# Antibody Fv variants against a SUI1 domain-containing protein

Target, SUI1 domain-containing protein: MKSLEDQLKNLFPDHEPKEVPETEEESTIWMQDDPLICKYEKRKGKPITIIEGYTGADSDFKILAKEIKQLLSVGGSFKNEQIIIQGDYRDKIMQFLKDKGFKVKRVGG

Starting Fv, with heavy (HC) and light (LC) chains each numbered sequentially: VH: QVQLVQSGAEVKKPGASVKVSCKAFGYTFTSYRIHWVRQAPGQGLEWVGWILPETGRTKYAQKFQGRVTMTRDTSISTAYMELSRLRSDDTAVYYCARLVETVDDERLDVWGQGTMVTVSS VL: DIQMTQSPSSVSASVGDRVTIACRASQDIYNAVNWYQQRPGKAPQLLIYAASNLQSGVPSRFSGSGSGTDFTLTINSLQPEDFATYYCQQTFTSSETFGGGTKLEIK

Predicted structure:
């Protein structure tokens, strides 16, 4: 049975698990004014949720990706300034982001 | 009954500070963001900022950055807005309002009665 | 910041009239507009959220429409209690902003 990580690599061949520099504790994810965009797509027949539109540091956005993956216990990746999550988790992810203080906008069906 | 009850009117001199309170009743205080909105006499509504009571995280309008501090005490379901270095053009009614949201929408569904702050020399 | 421009700034109307108030956003905000009514001496009250949804307890003579940049609030068959000031609010960004208001006066 393919792991979630293997399935994600098939969907995103340029994906690289990159170490996030965890240099300082108490790092606060920067909260932008503009909404994050939450999209649904189907790639190779599998649903995925994409979060994009973050204008802060990539390191902050990668921390957010890690928190989302932990929340949902699912695989995911970070590529091209997008968080990519296996499965259709738009509502749960959007609620999580709103609870942190972000504005969010649903795009696509 | 969901209700927000604000502290009473204040008269202040320029340069002073004011702290307005907003006590929540009839709902789980930490579950909803509190917005602060002011209205100068004869003028429209002006957004001041919000606080997320669960974490204490805030967002302030640029105009008030550096002069406003929003806090809360979750043990008494109360939000606070403090405005410092008061000027005469800070004379206004200050409202608190609860934000109710779903993933697709949001709204300020319950407002406090307002607190008149008068700044005069 | 997103600017919300309301028009007209005031309108005179009679009981029974139909009144339409407009709000224009400085950028596409999809349906992220709320409408509030403020009677003299009172706190604002929510009427419409997400451009067209009527808040519970608000009379059906109120309706909202629009998307993108252009939004309207319509009051059908104006009643005496509707003489108030009306505000739109954008909820698209975290720095939420209000329109300048439209004062509805009795003719």

All structures and binding changes came from computational prediction, and none was measured.

## CDR-H3 and CDR-L3

Step 1. With HC p.Glu101Phe installed, the Fv was predicted to be a far inferior binder. The glutamate had formed a salt bridge with target Lys98, which phenylalanine cannot do. That loss may have mattered in this background, but the variant could not be placed reliably.

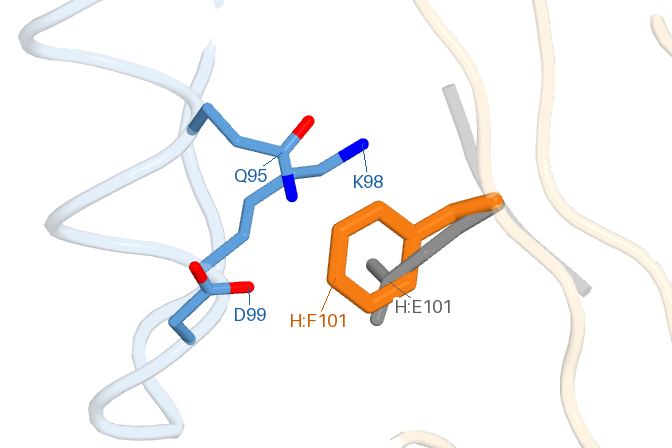
HC p.Glu101Phe overlaid on the earlier pose, with the old side chain gray, the new one orange, and target Gln95, Lys98 and Asp99 blue. Here and below, any dashes link polar atoms that lie close in one sampled model; some don't hold up in repeat predictions, and the text doesn't count them.

Step 2. For LC p.Ser94Ile, the modelled interface bound far better, and this became the baseline. Isoleucine kept serine's backbone hydrogen bond to target Asp33 and also reached Met31 and Lys103, probably burying more nonpolar surface. The pose shifted, bringing HC Trp50 against target Met31, while HC Lys59 traded its salt bridge with target Asp33 for a hydrogen bond to the Met31 backbone.

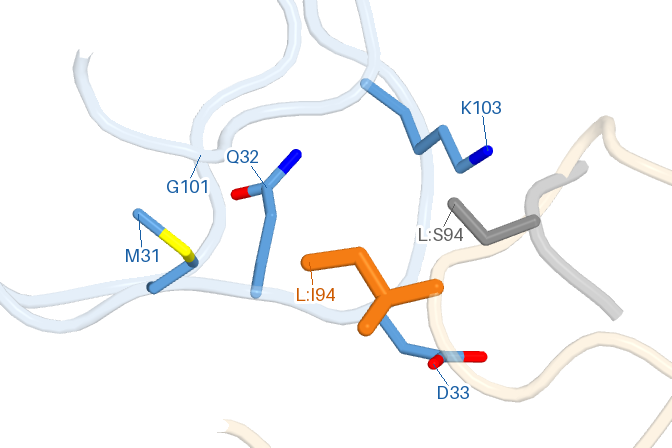
LC p.Ser94Ile with target Met31, Asp33 and Lys103.

Step 3. Predicted binding after LC p.Thr93Asn was far weaker. Threonine had rested against target Asp33, whereas asparagine hydrogen-bonded to Asp34. The Fv moved, and HC Trp50 and Lys59 lost hold of target Met31, which seemingly outweighed the new bond.

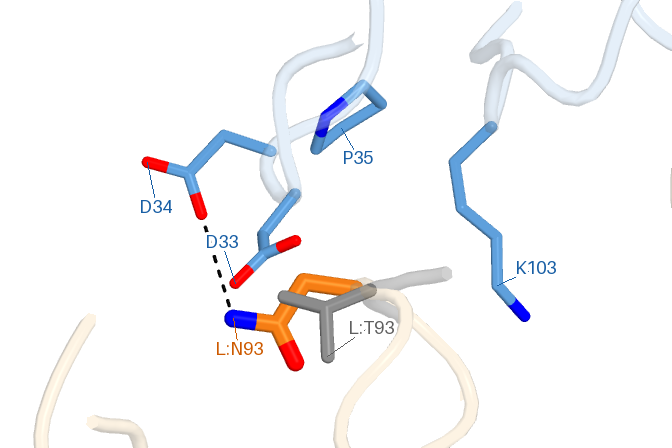
LC p.Thr93Asn with target Asp33, Asp34 and Pro35.

## CDR-H2 and neighbouring loops

Step 4. What HC p.Arg57Lys/LC p.Ser95Thr did was sharply reduce predicted binding. Lysine kept arginine's bond to the target Lys100 backbone but lost Ser27 and Met31, perhaps for lack of the broad guanidinium group. Threonine preserved serine's bonds to target Asp33. The pose also shifted, pulling HC Trp50 off target Met31 and Gly101.

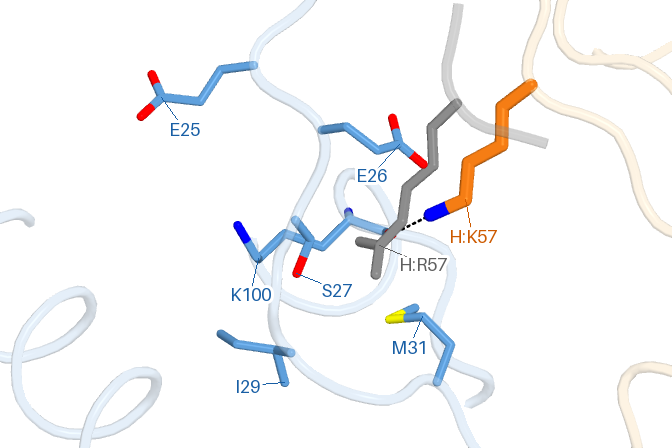
HC p.Arg57Lys with target Ser27, Met31 and Lys100.

Step 5. With HC p.Arg33Leu/LC p.Ile94Leu installed, the Fv was expected to be a much poorer binder. HC Leu33 could not reproduce arginine's hydrogen bond to the target Lys98 backbone, and LC Leu94 changed the branching beside target Met31. No dependable pose emerged to show which mattered.

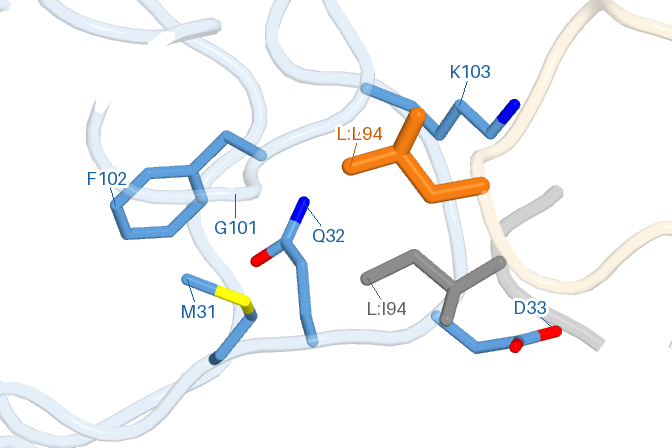
LC p.Ile94Leu overlaid on the earlier pose, with target Met31, Asp33 and Lys103.

Step 6. For HC p.Gly56His/p.Val103Gln, the modelled interface bound far worse. Glycine had only grazed target Glu25, and histidine found no lasting partner. Valine had nestled against Asp91, Met94 and Gln95 on a target helix. In a shifted pose, the longer, polar glutamine retained only the backbone bond to target Lys98, a plausible source of the decline.

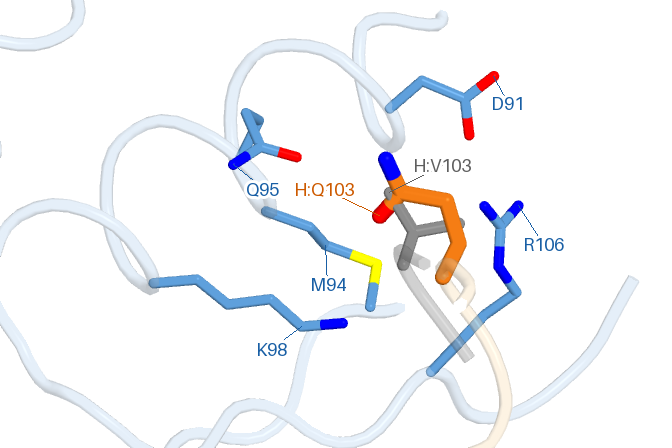
HC p.Val103Gln with target Asp91, Met94, Gln95 and Lys98.

Step 7. Computed binding after HC p.Thr55Ser/LC p.Phe92Tyr/p.Ile94Ala was weaker. HC Ser55 brushed target Thr23, where threonine had made no stable contact, and LC Tyr92 lay against target Pro35 as phenylalanine had. LC Ala94 kept the backbone bonds to target Asp33 but fell short of Met31 and Lys103, making it the likeliest cause.

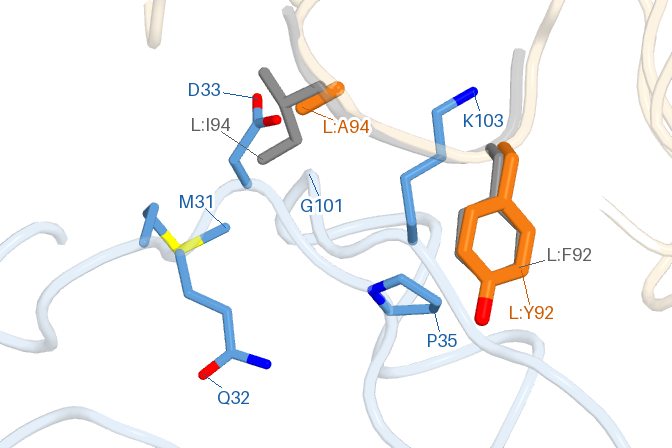
LC p.Phe92Tyr/p.Ile94Ala with target Met31, Asp33, Pro35 and Lys103.

Step 8. HC p.Trp50Thr/p.Val103Gln greatly reduced predicted binding. Tryptophan had spanned target Met31 and Gly101, and the small threonine held neither. Glutamine gained a hydrogen bond to target Arg106 but gave up valine's contact with Met94 and Gln95. New polar contacts in the altered pose apparently could not replace the lost packing.

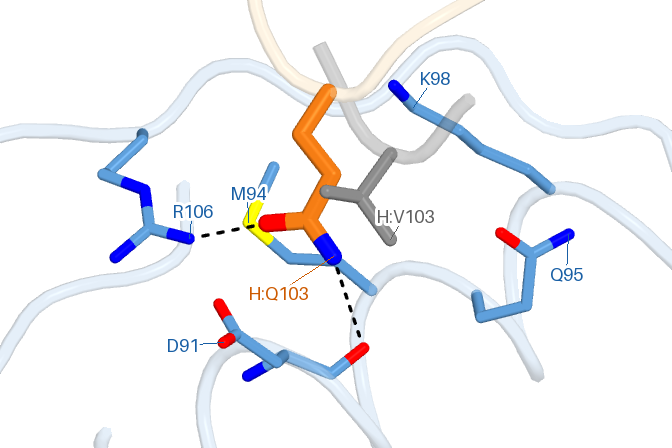
HC p.Val103Gln with target Asp91, Met94, Gln95 and Arg106.

Step 9. With HC p.Leu52Ile/LC p.Phe92Tyr installed, the Fv was predicted to be a superior binder, and both mutations joined the baseline. Leucine had merely skimmed target Asp99, Lys100 and Gly101, while the β-branched isoleucine settled against Lys100. Tyrosine kept the ring contact with target Pro35. The contacts pointed toward isoleucine, though neither mutation was tested alone.

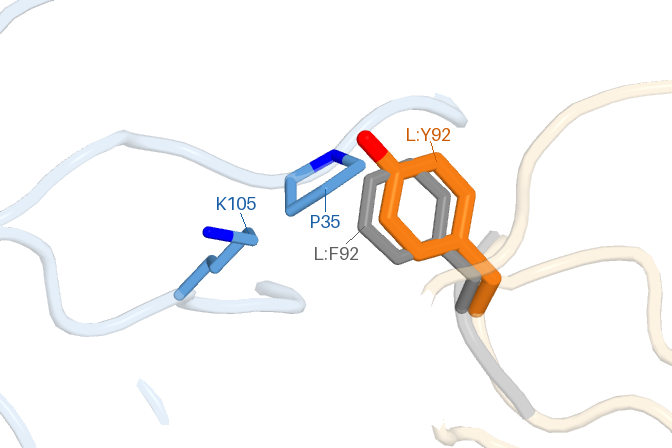
LC p.Phe92Tyr with target Pro35 and Lys105.

## Around target Met31, Lys103 and Lys105

Step 10. For LC p.Tyr30Pro/p.Thr91Gln/p.Ile94Gln, the modelled interface bound far worse. Proline lost tyrosine's contact with target Lys105, although LC Tyr92 picked up that residue. LC Gln91 kept the backbone bond to target Lys103, and LC Gln94 retained isoleucine's packing partners. HC Ile52 slipped off target Lys100. These modest changes did not fully explain so large a drop.

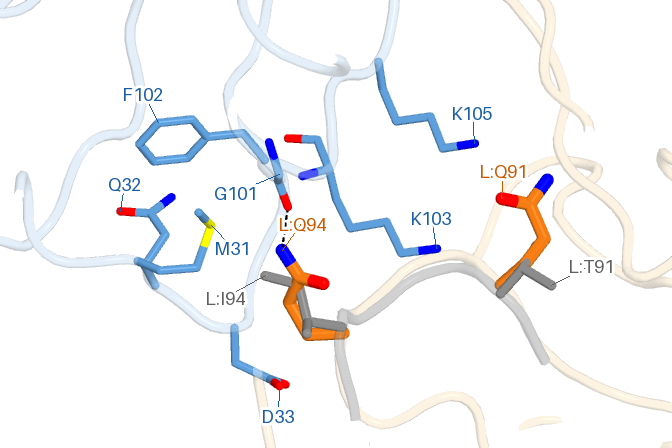
LC p.Thr91Gln/p.Ile94Gln with target Met31, Asp33, Gly101 and Lys103.

Step 11. Predicted binding after HC p.Trp50Phe/LC p.Tyr92Phe/p.Ser95Asp was weaker. HC Phe50 touched target Met31 instead of Gly101, LC Phe92 stayed on target Pro35, and HC Ile52 left target Lys100. LC Asp95 lost serine's side-chain bond to target Asp33 and put a carboxylate near an acidic loop, which was probably unfavorable.

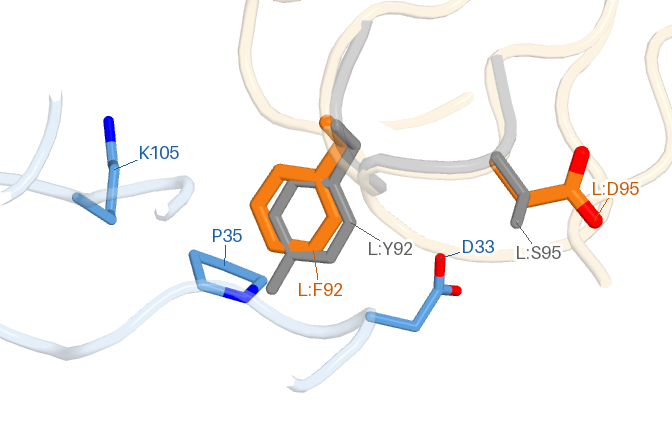
LC p.Tyr92Phe/p.Ser95Asp with target Asp33, Pro35 and Lys105.

Step 12. What HC p.Arg57Lys/LC p.Tyr30His did was cut predicted binding steeply. Arginine had bonded to the target Ile29 backbone and leaned on Met31, whereas lysine scarcely reached Met31 or Lys100. Histidine lost tyrosine's hold on target Lys105, and HC Ile52 again left target Lys100. Together with step 4, this suggested that positive charge alone was insufficient at HC position 57.

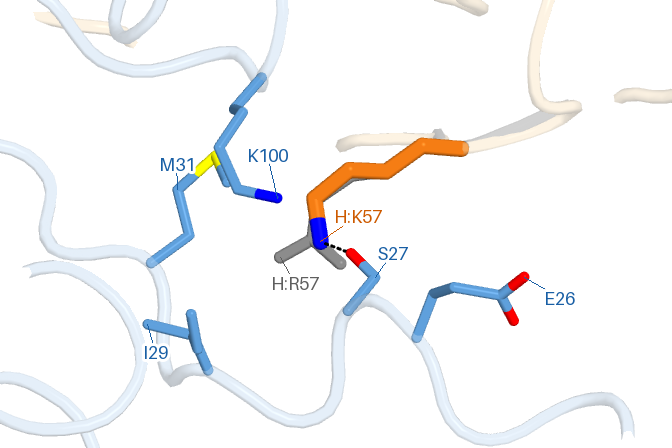
HC p.Arg57Lys with target Ile29, Met31 and Lys100.

Step 13. With HC p.Glu106Pro/LC p.Thr91Ala/p.Glu96Gly installed, the Fv was predicted to be a far inferior binder. Both glutamates had formed salt bridges with target Lys103, and the threonine backbone had bonded to it too. Removing the acids around that lysine was a likely cause, although the bound structure was too uncertain to confirm it.

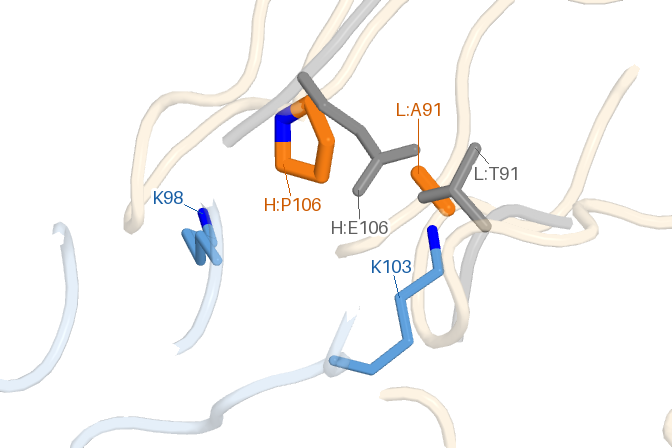
HC p.Glu106Pro/LC p.Thr91Ala overlaid on the earlier pose, with target Lys98 and Lys103.

## The target's Lys98 helix and basic strand

Step 14. For HC p.Lys59Tyr/p.Glu101Phe/LC p.Tyr30Asp, the modelled interface bound better, and all three mutations entered the baseline. HC Tyr59 replaced lysine's bond to the target Met31 backbone with packing against Met31 and a hydrogen bond to Asp33. LC Asp30 turned a ring contact with target Lys105 into a salt bridge. Meanwhile, LC Ile94 lost target Met31 and HC Arg57 lost target Ile29.

HC Phe101 lay across target Lys98 and Asp99. Unlike in step 1, the glutamate it replaced no longer had a salt bridge and sat near the like-charged Asp99. That may have made it dispensable, or the accompanying mutations may have covered its loss.

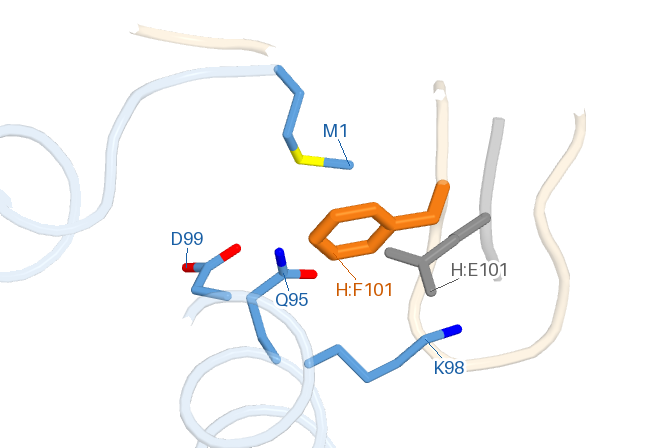
HC p.Glu101Phe with target Gln95, Lys98 and Asp99.

Step 15. Computed binding after HC p.Tyr59Lys/p.Phe101Ile/LC p.Ile94Ala was weaker. Lysine formed a salt bridge with target Asp33 but lacked tyrosine's contact with Met31. Isoleucine kept target Lys98 and bonded to Gln95 through its backbone, but left Asp99. Alanine again missed target Lys103. Reduced packing seemed the common thread.

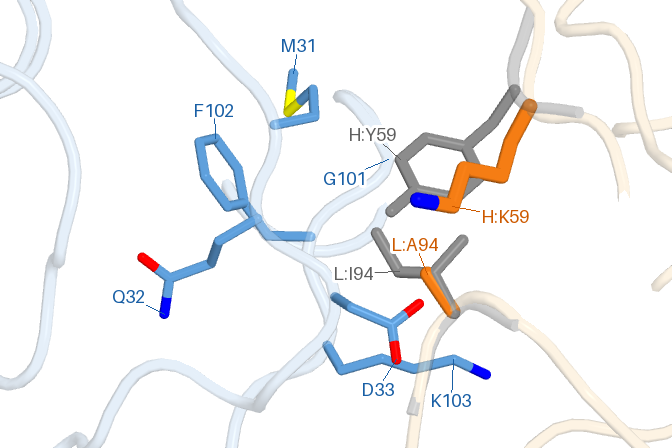
HC p.Tyr59Lys/LC p.Ile94Ala with target Met31, Asp33 and Lys103.

Step 16. HC p.Phe101Ile/LC p.Asn53Lys basically left predicted binding as it was, and the baseline was kept. Isoleucine held target Lys98 without Asp99, and neither residue at LC position 53 engaged the target steadily. A ring therefore appeared optional at HC position 101, implicating the other mutations in step 15.

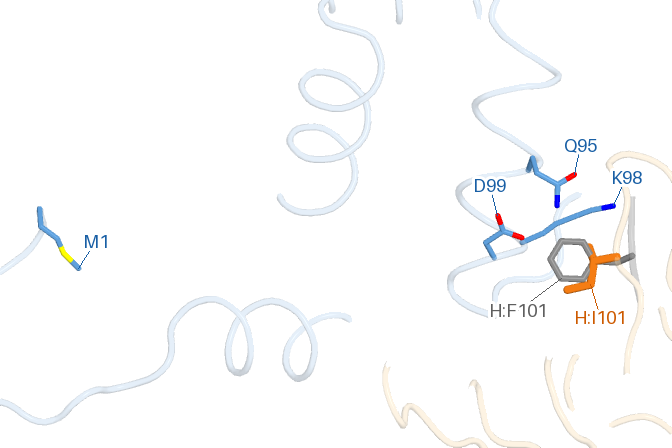
HC p.Phe101Ile with target Gln95, Lys98 and Asp99.

Step 17. With HC p.Trp50Gln/p.Asp104Glu/LC p.Thr91Gln installed, the Fv was expected to be a much poorer binder. Tryptophan's contact with target Gly101, aspartate's salt bridge with Arg106 and threonine's backbone bond to Lys103 all disappeared. The pose moved and none of the replacements found a stable partner, so their effects could not be separated.

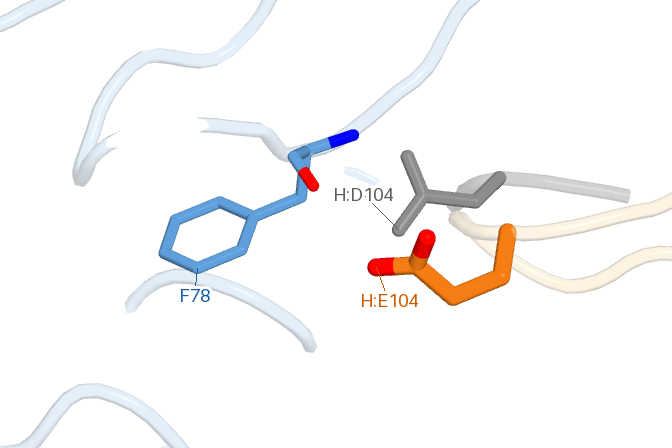
HC p.Asp104Glu with target Phe78, the old binder overlaid on the new pose.

## The whole interface

The best design came from step 14 and was predicted to bind far better than the start. It carried HC p.Leu52Ile/p.Lys59Tyr/p.Glu101Phe and LC p.Tyr30Asp/p.Phe92Tyr/p.Ser94Ile.

Final Fv: VH: QVQLVQSGAEVKKPGASVKVSCKAFGYTFTSYRIHWVRQAPGQGLEWVGWIIPETGRTYYAQKFQGRVTMTRDTSISTAYMELSRLRSDDTAVYYCARLVFTVDDERLDVWGQGTMVTVSS VL: DIQMTQSPSSVSASVGDRVTIACRASQDIDNAVNWYQQRPGKAPQLLIYAASNLQSGVPSRFSGSGSGTDFTLTINSLQPEDFATYYCQQTYTISETFGGGTKLEIK

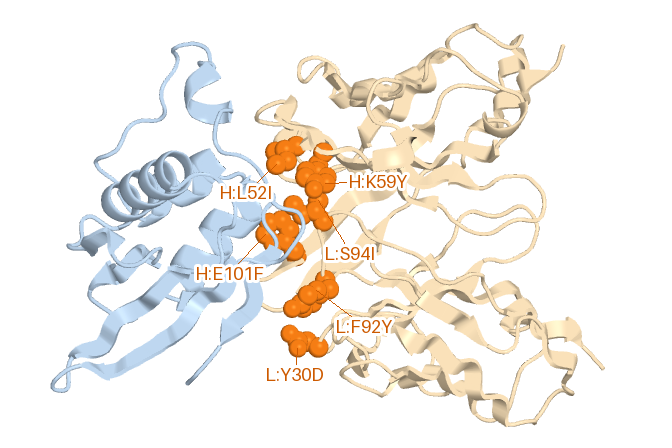
The final complex, with the target pale blue, the binder pale orange and side chains that differ from the start as orange spheres.

Along the target loop from Met31 to Pro35, the predictions favored LC Ile94, the only gain isolated to one mutation, flanked by the small hydroxyl residues Thr93 and Ser95. An aromatic ring at LC position 92, with HC Arg57 and Tyr59, completed that patch. Along the target helix and the adjoining Gly101, they favored hydrophobic side chains: HC Trp50, Ile52, Val103 and, in the final background, phenylalanine or isoleucine at HC position 101. HC Arg33 held the target Lys98 backbone. On the basic strand they favored acids, with HC Glu106 and LC Glu96 facing target Lys103, LC Asp30 facing target Lys105, and HC Asp104 facing target Arg106.

The predictions disfavored LC Asn93 on its own. Combined mutations also argued, less directly, against shrinking HC Trp50 or LC Ile94, putting lysine at HC position 57 or glutamine at HC position 103, adding an acid beside target Asp33, and removing the acids around target Lys103.